An antibody Fv against a bacterial FeoA-like domain

The binder covered a patch where the two ends of the target's chain lay close together, along with the neighbouring strands and a short proline-glycine turn. The target was a bacterial ferrous iron transporter FeoA-like domain-containing protein.

Target sequence: MSKLSQLAVGQEAVIASIDATNVAAVRLMEMGMTPGCSVKMIGSAPFGDPLEVEIRGYHLSLRKTEADLVELVS

Starting Fv: VH: QVQLQESGPGLVKPSQTLSLTCTVSAYSITSESLWNWIRQHPGKGLEWIGYIFFLGGTNYNPSLKSRVTISRDTSKNQFSLKLSSVTAADTAVYYCARRDLDTKRDSWGQGTTLTVSS VL: DIQMTQSPSSLSASVGDRVTITCRASQNVLNNLAWYQQKPGKVPKPLIYSASSLHSGVPSRFSGSGSGTDFTLTISSLQPEDVATYFCHQLLGKPRTFGAGTKLELK

Modelled complex:
Amino acid sequence: MSKLSQLAVGQEAVIASIDATNVAAVRLMEMGMTPGCSVKMIGSAPFGDPLEVEIRGYHLSLRKTEADLVELVS
Amino acid sequence: QVQLQESGPGLVKPSQTLSLTCTVSAYSITSESLWNWIRQHPGKGLEWIGYIFFLGGTNYNPSLKSRVTISRDTSKNQFSLKLSSVTAADTAVYYCARRDLDTKRDSWGQGTTLTVSS
Amino acid sequence: DIQMTQSPSSLSASVGDRVTITCRASQNVLNNLAWYQQKPGKVPKPLIYSASSLHSGVPSRFSGSGSGTDFTLTISSLQPEDVATYFCHQLLGKPRTFGAGTKLELK
């Protein structure tokens, strides 16, 4: 399965689902991480955490563990 | 087994809007799938136009986004493509295709040729 | 956009030959790669999904391998009905993109 944390810098993909069993899922959805929405990997800090993504025209900072909750359409 | 059939005018004049419909049988377009439009240019390759998500959201090729609308009519089990302001570069065979989100299996229509001619 | 580079652009081979066709993605697509076969005047036919999984009804002489950026389609023993153009297609990045195709002919 392909996760948001696995996108290369500059790649854009589409969200398939978010792991609703994790409490962080509500916050991710409030930030605009919803099924069918495009997301683009903008960059990461030197150690790969946090990640910066673009969603709905905004840049958001995510921990790698939060990005791991987001499954991508394939 | 799902079947898809494209229909449309075959010939469109420059600057007009291309309108194609894909009729889906033996499977609901609201089921967990992506409903794609793909085209193939003469002497070139395949180009993904976009899809409508089973939840209704759309995603378009950025190169076409300003001119493309994909929509659906769930009561007729159809999804459609509109491409505005067509030019000769839009001449292609147009395919509709289903991709199952779980199994990753594809089902393609037979394609319909669209020619843009003055 | 993720560019998909196929190699070779064309090849000729004899019945019974092992044929390999390669596809390179300009960015990591993980295993999100499919292969299609297209005969003249026909719709592309799916062969391989998820880089290496055989689509139903596809002969077992076809196989796919690779991950990340480098992928290979192999025909273990070429048959006359395998004359076609073969396309790779990445399904991770938006837009979804296809290779330019590899035309396979008989010698």

Binder residues carry a VH or VL label and are numbered sequentially along each chain; unlabelled residues belong to the target. At the start, VL lay over S2, Q6, L7, Q11, E12 and L72, VH covered V14, P35, G36 and V73, and both reached S38 and the terminal S74. All structures and effects of swaps described here were computed, and none was measured. Each variant was built on the incumbent, the best design up to that point, and compared with it.

1. The first variant combined VH F53L with VL L92A. The phenylalanine, in CDR-H2, had rested against P35 and G36, and the leucine, in CDR-L3, against L7 and L72. This variant was predicted to bind far less tightly than the starting design. No reliable bound arrangement emerged. Both swaps removed hydrophobic surface, and this pair alone could not show which mattered.

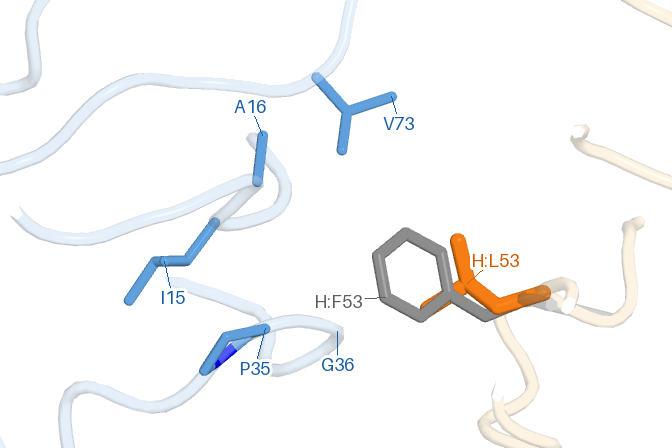
VH F53L laid onto the earlier pose near P35 and G36, with the old side chain gray, the new one orange and target residues blue. Only one of the repeated predictions is pictured each time, with dashes for its possible hydrogen bonds; only those that persist from model to model count as bonds in the text.

2. VL G93Y replaced a CDR-L3 glycine that only grazed E12. With this swap, predicted affinity climbed, and the variant became the incumbent. The tyrosine lay against L7 and Q11 and hydrogen-bonded to the backbone of A8. VH Y51 also picked up V14, while VL Q27 and VL N28 lost their hydrogen bonds to Q11. A ring that covered unused surface and carried a polar tip probably outweighed those losses.

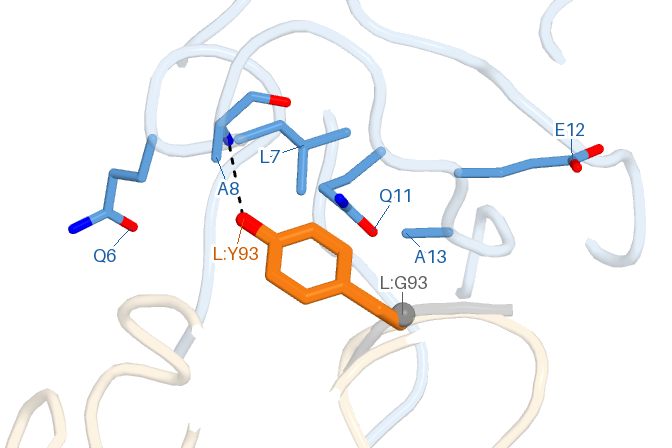
VL G93Y beside L7, A8, Q11 and E12.

3. VH Y51I came with VL L30Y. The CDR-H2 tyrosine had touched V14, and the CDR-L1 leucine had sat against S2 and Q6. Once both were made, the binder was expected to grip far more loosely, and it could not be placed with confidence. A ring may have crowded the target's N-terminal segment, or the shorter VH residue may have left a gap.

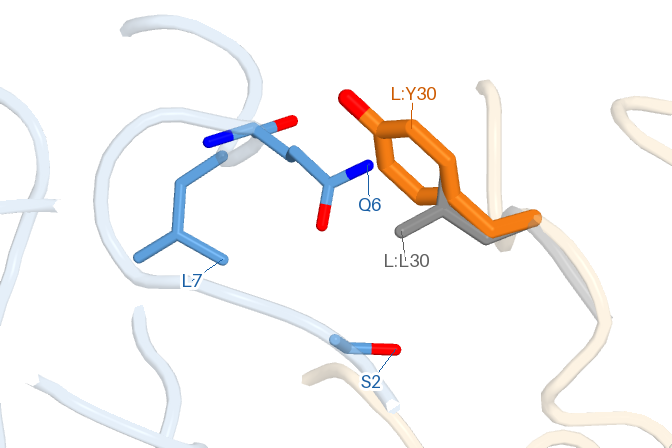
VL L30Y superimposed on the earlier pose, with S2, Q6 and L7.

4. VH L101Y changed a CDR-H3 leucine that leaned on V73. Introduced into the incumbent, it produced a large loss in predicted binding. The complex no longer had a well-defined arrangement. The space beside V73 probably suited a compact aliphatic side chain better than a long, rigid ring.

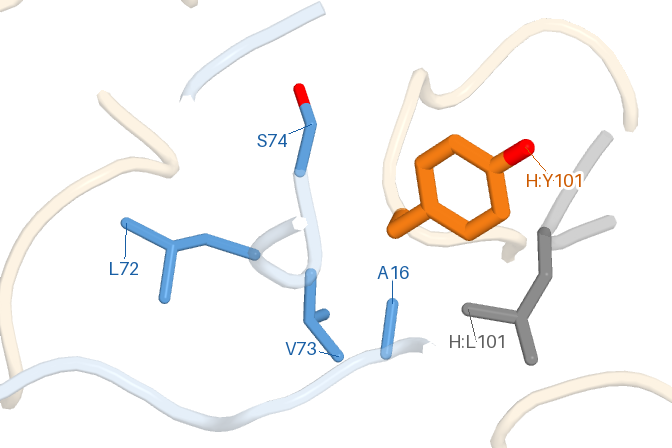
VH L101Y overlaid on the earlier pose near L72, V73 and S74.

5. VH L101Y appeared again, now with VL R96Y. The leucine had contacted V73, and the CDR-L3 arginine had hydrogen-bonded to the backbone of S74. Modelled binding was greatly diminished, again without a convincing placement. Since VH L101Y had done as much alone, the result said little about the arginine, except that tyrosine there offered no rescue.

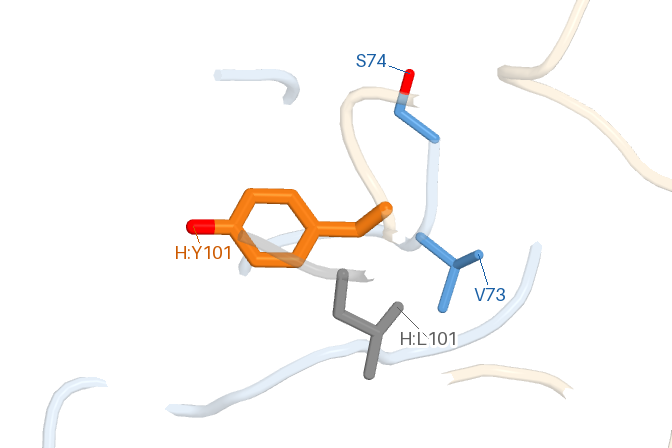
VH L101Y laid onto the earlier pose next to V73 and S74.

6. VH D102K reversed the charge of a CDR-H3 residue with no persistent target contact. The variant was predicted to bind more tightly and became the incumbent. The lysine made no persistent contact either, so direct interactions did not explain the gain. The target sequence has more acidic than basic residues, and a longer-range electrostatic effect was plausible, as was a change in the loop's shape.

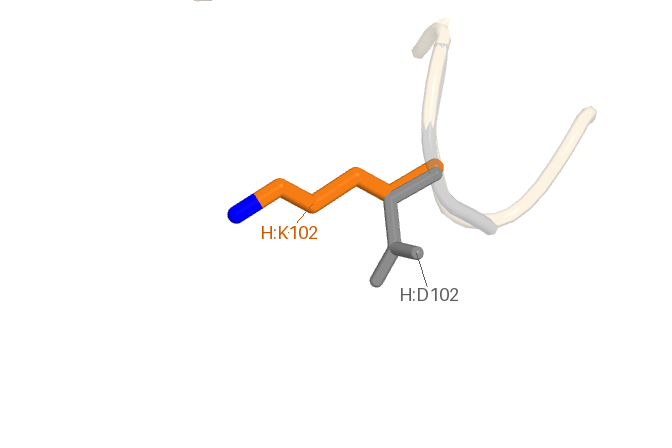
VH D102K, with no target residue near enough to be drawn.

7. VL L92H replaced the leucine that, in this incumbent, rested on L72. Computed affinity fell steeply, and no trustworthy complex was found. A flat, polar imidazole was probably a poor partner for the target's leucine. The result also cast suspicion on VL L92A in the first variant.

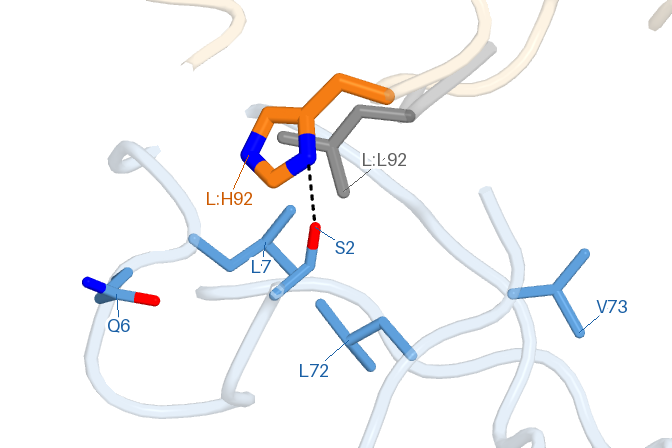
VL L92H with S2, Q6, L7, L72 and V73.

8. VH F53P was paired with VL Y93F. The phenylalanine had covered P35 and G36, while the tyrosine had contacted L7 and Q11 and bonded to the A8 backbone. The predicted grip was far looser, and the binder's position became uncertain. Proline could have distorted CDR-H2, and phenylalanine lacked the hydroxyl that presumably reached A8, but the two effects could not be separated.

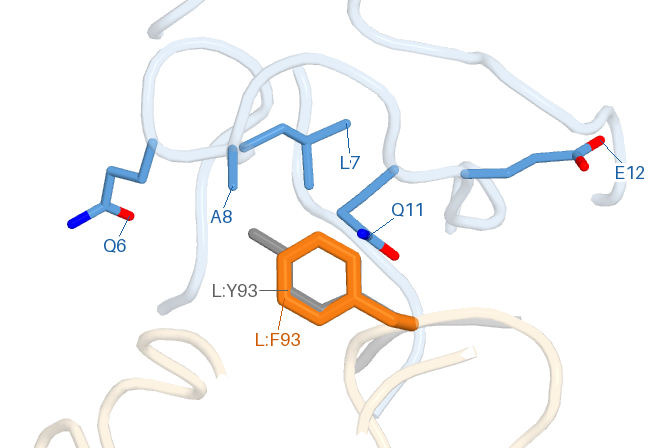
VL Y93F superimposed on the earlier pose beside L7, A8 and Q11.

9. VH Y51I was then made alone, at a tyrosine that by now only brushed V14 and V73. It produced a loss in predicted binding. The isoleucine kept no lasting contact, although VH F53 gained V73 and VH K104 settled against S74. The ring may have helped fill the interface or brace its neighbours. The milder loss suggested that VL L30Y had contributed in variant 3, though the background had since changed.

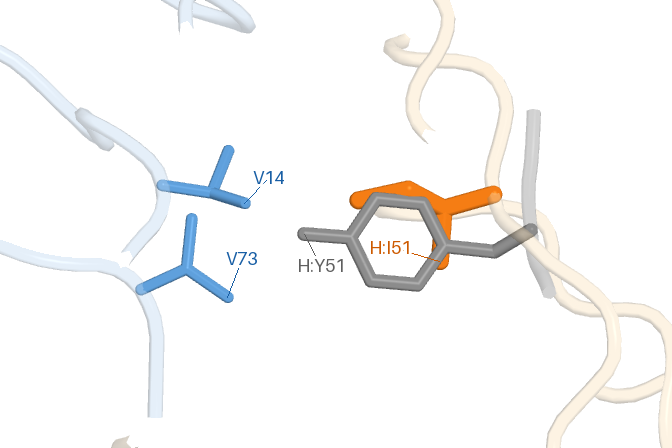
VH Y51I near V14 and V73.

10. VL K94R altered a well-connected CDR-L3 lysine. It had lain against E12, formed a salt bridge and a backbone-to-backbone hydrogen bond with it, and hydrogen-bonded to S38. Modelled binding was diminished. Arginine kept the E12 interactions but lost S38, while VH K104 again moved against S74. Keeping the charge was not enough, perhaps because the broader guanidinium group fitted less well between E12 and S38.

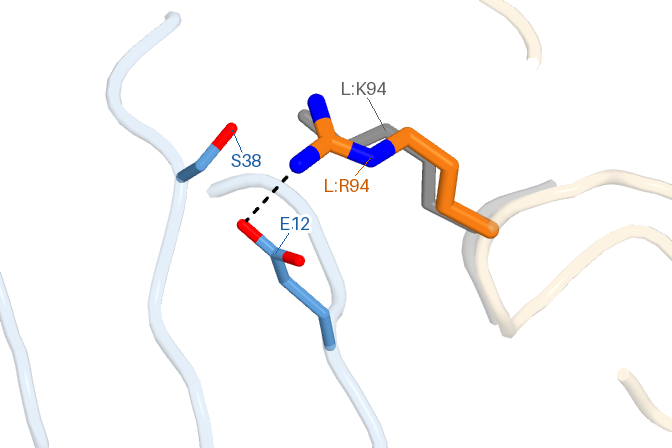
VL K94R with E12 and S38.

11. VH F53H and VL K94L changed the ring over P35 and G36 and the lysine engaging E12 and S38. This variant was predicted to bind about as tightly as the incumbent, which stayed. Histidine retained G36 but not P35. Leucine gave up the salt bridge and the S38 bond, kept the backbone bond and packing with E12, and reached V14. VH L34 lost V73, and VH N59 lost V14 and its G36 bond. Hydrophobic contact may have compensated for the polar losses, so the lysine's charge seemed dispensable in this pairing.

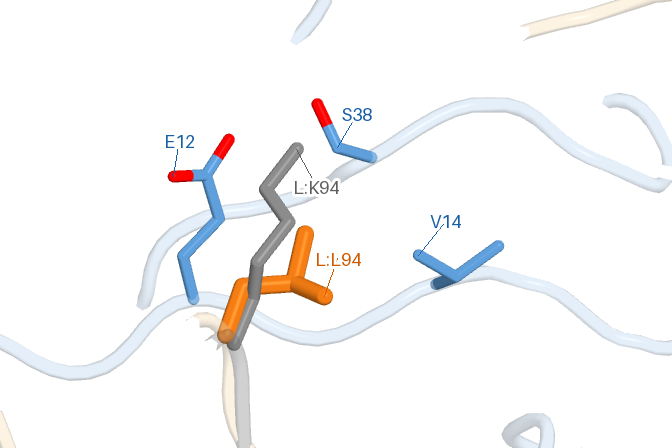
VL K94L beside E12, V14 and S38.

12. VH N59Y came with VH K104T. The CDR-H2 asparagine had touched V14 and hydrogen-bonded to S38 and the G36 backbone, whereas the CDR-H3 lysine had scarcely reached S74. Predicted affinity dropped sharply. Tyrosine kept the V14 and G36 interactions but lost S38, and threonine stayed at the margin of S74. VL L30 lost S2 and VL N32 lost its packing on S74, while VL L92 regained L7. Those distant changes suggested that the Fv had shifted slightly, though the cause could have been the added bulk, the lost charge or both.

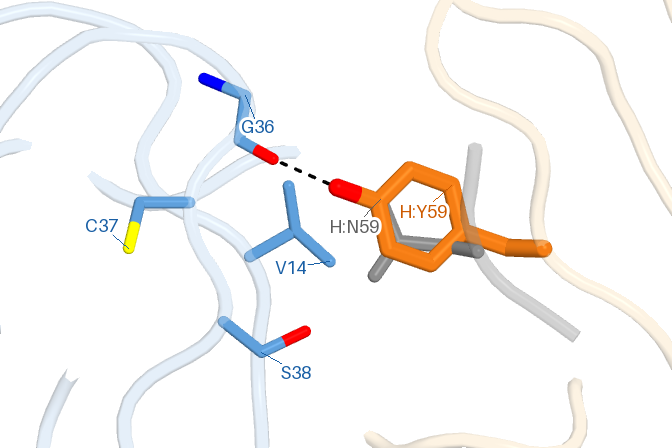
VH N59Y with V14, G36 and S38.

13. VH F53L, at the ring covering P35 and G36, was now made alone. The binder was expected to grip about as tightly as before, and the incumbent stayed. Leucine kept only G36, while VH Y51 gained V73 and VL Q27 gained Q11. An aromatic ring was apparently unnecessary here, which pointed further to VL L92A in variant 1, allowing for the different background.

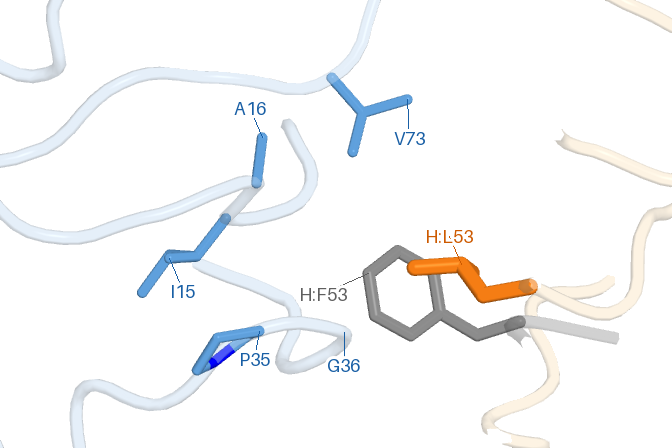
VH F53L near P35, G36 and V73.

14. VH F53M was combined with VH G57I, both in CDR-H2. The phenylalanine had contacted P35 and G36, and the glycine had made no regular contact. Together they produced a gain in predicted binding and gave a new incumbent. Methionine and isoleucine both lay against G36, and VL Q27 gained Q11. Glycine leaves its backbone exposed, so the two side chains may have covered the turn more fully, although neither swap could be credited alone.

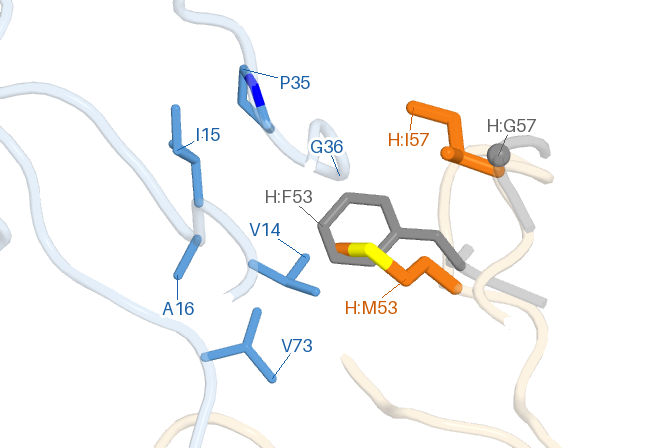
VH F53M and VH G57I around P35 and G36, with V14 and V73.

15. VH M53I exchanged the methionine on G36 for a branched side chain. Modelled binding was essentially unaffected, and methionine was retained. Isoleucine only skimmed P35 and G36, but VH L55 came against P35. The loop seemed able to share the work of covering the turn among neighbouring residues.

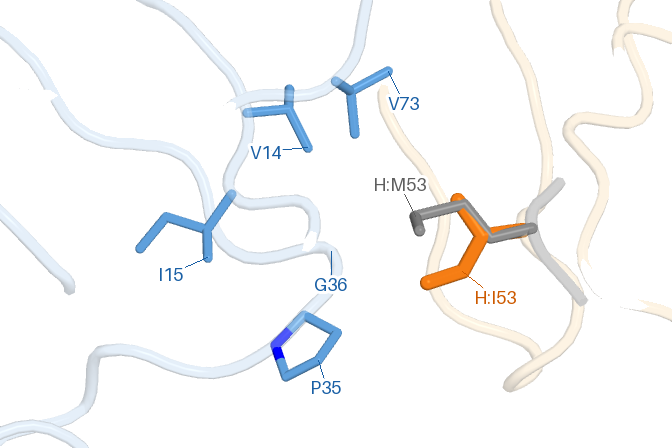
VH M53I with V14, P35, G36 and V73.

16. VH M53S came with the reversion VL Y93G. The methionine had touched G36, and the tyrosine had engaged L7, Q11 and the A8 backbone. This variant was predicted to bind far less tightly, and no dependable complex emerged. Both chains had probably lost useful surface at once. The starting design had bound in the model with VL G93, so the reversion alone was not an obvious explanation.

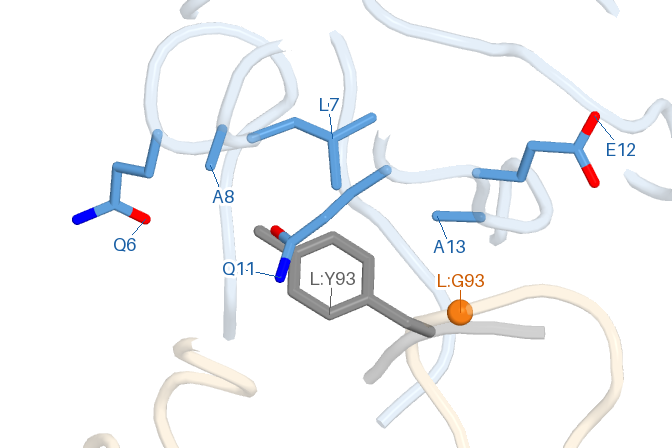
VL Y93G laid onto the earlier pose near L7, A8 and Q11.

17. VH I57T replaced the isoleucine on G36 with a smaller, partly polar residue. Predicted affinity was preserved, and the incumbent stayed. Threonine still contacted G36, though VL Q27 lost Q11. Both side chains are beta-branched, so shape near the backbone may have mattered more than hydrophobicity.

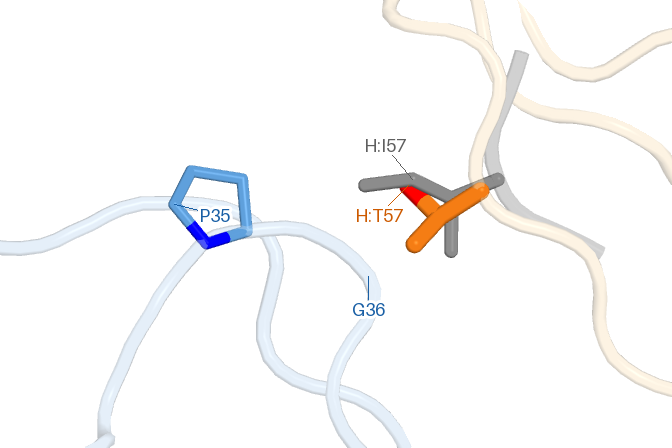
VH I57T beside P35 and G36.

The best design was variant 14, carrying VL G93Y, VH D102K, VH F53M and VH G57I. Its interface was confidently modelled, and it was predicted to bind far better than the starting Fv.

Final Fv: VH: QVQLQESGPGLVKPSQTLSLTCTVSAYSITSESLWNWIRQHPGKGLEWIGYIMFLGITNYNPSLKSRVTISRDTSKNQFSLKLSSVTAADTAVYYCARRDLKTKRDSWGQGTTLTVSS VL: DIQMTQSPSSLSASVGDRVTITCRASQNVLNNLAWYQQKPGKVPKPLIYSASSLHSGVPSRFSGSGSGTDFTLTISSLQPEDVATYFCHQLLYKPRTFGAGTKLELK

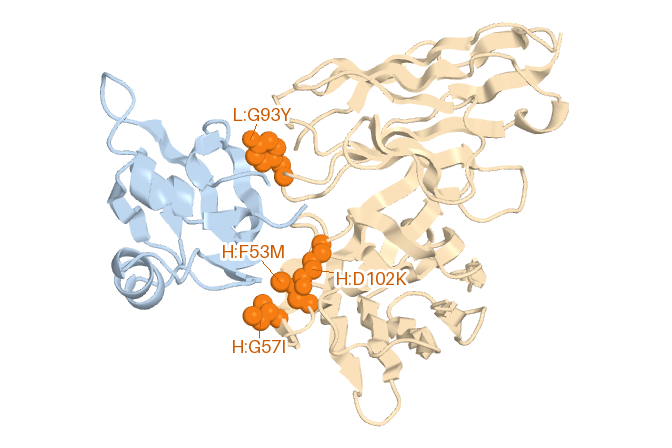
The final complex, with the target pale blue, the binder pale orange and the side chains that differ from the start as orange spheres.

For this target, the predictions favored leucine at VL 92 against L7 and L72 and at VH 101 against V73, with tyrosine at VL 93 covering L7 and Q11 and bonding to the A8 backbone. They preferred tyrosine to isoleucine at VH 51, and lysine to aspartate at VH 102. The G36 turn accepted several medium or large side chains at VH 53, and isoleucine or threonine at VH 57.

The polar contacts of the best model came largely from VL K94 at E12 and S38, VH N59 at G36 and S38, and VH R99, VH K104, VL N32 and VL R96 around S74, though most were never tested singly. The clearest things to avoid were histidine at VL 92, tyrosine at VH 101 and arginine at VL 94. On the weaker evidence of paired swaps, the predictions also argued against alanine at VL 92, tyrosine at VL 30 or VH 59, and proline or serine at VH 53.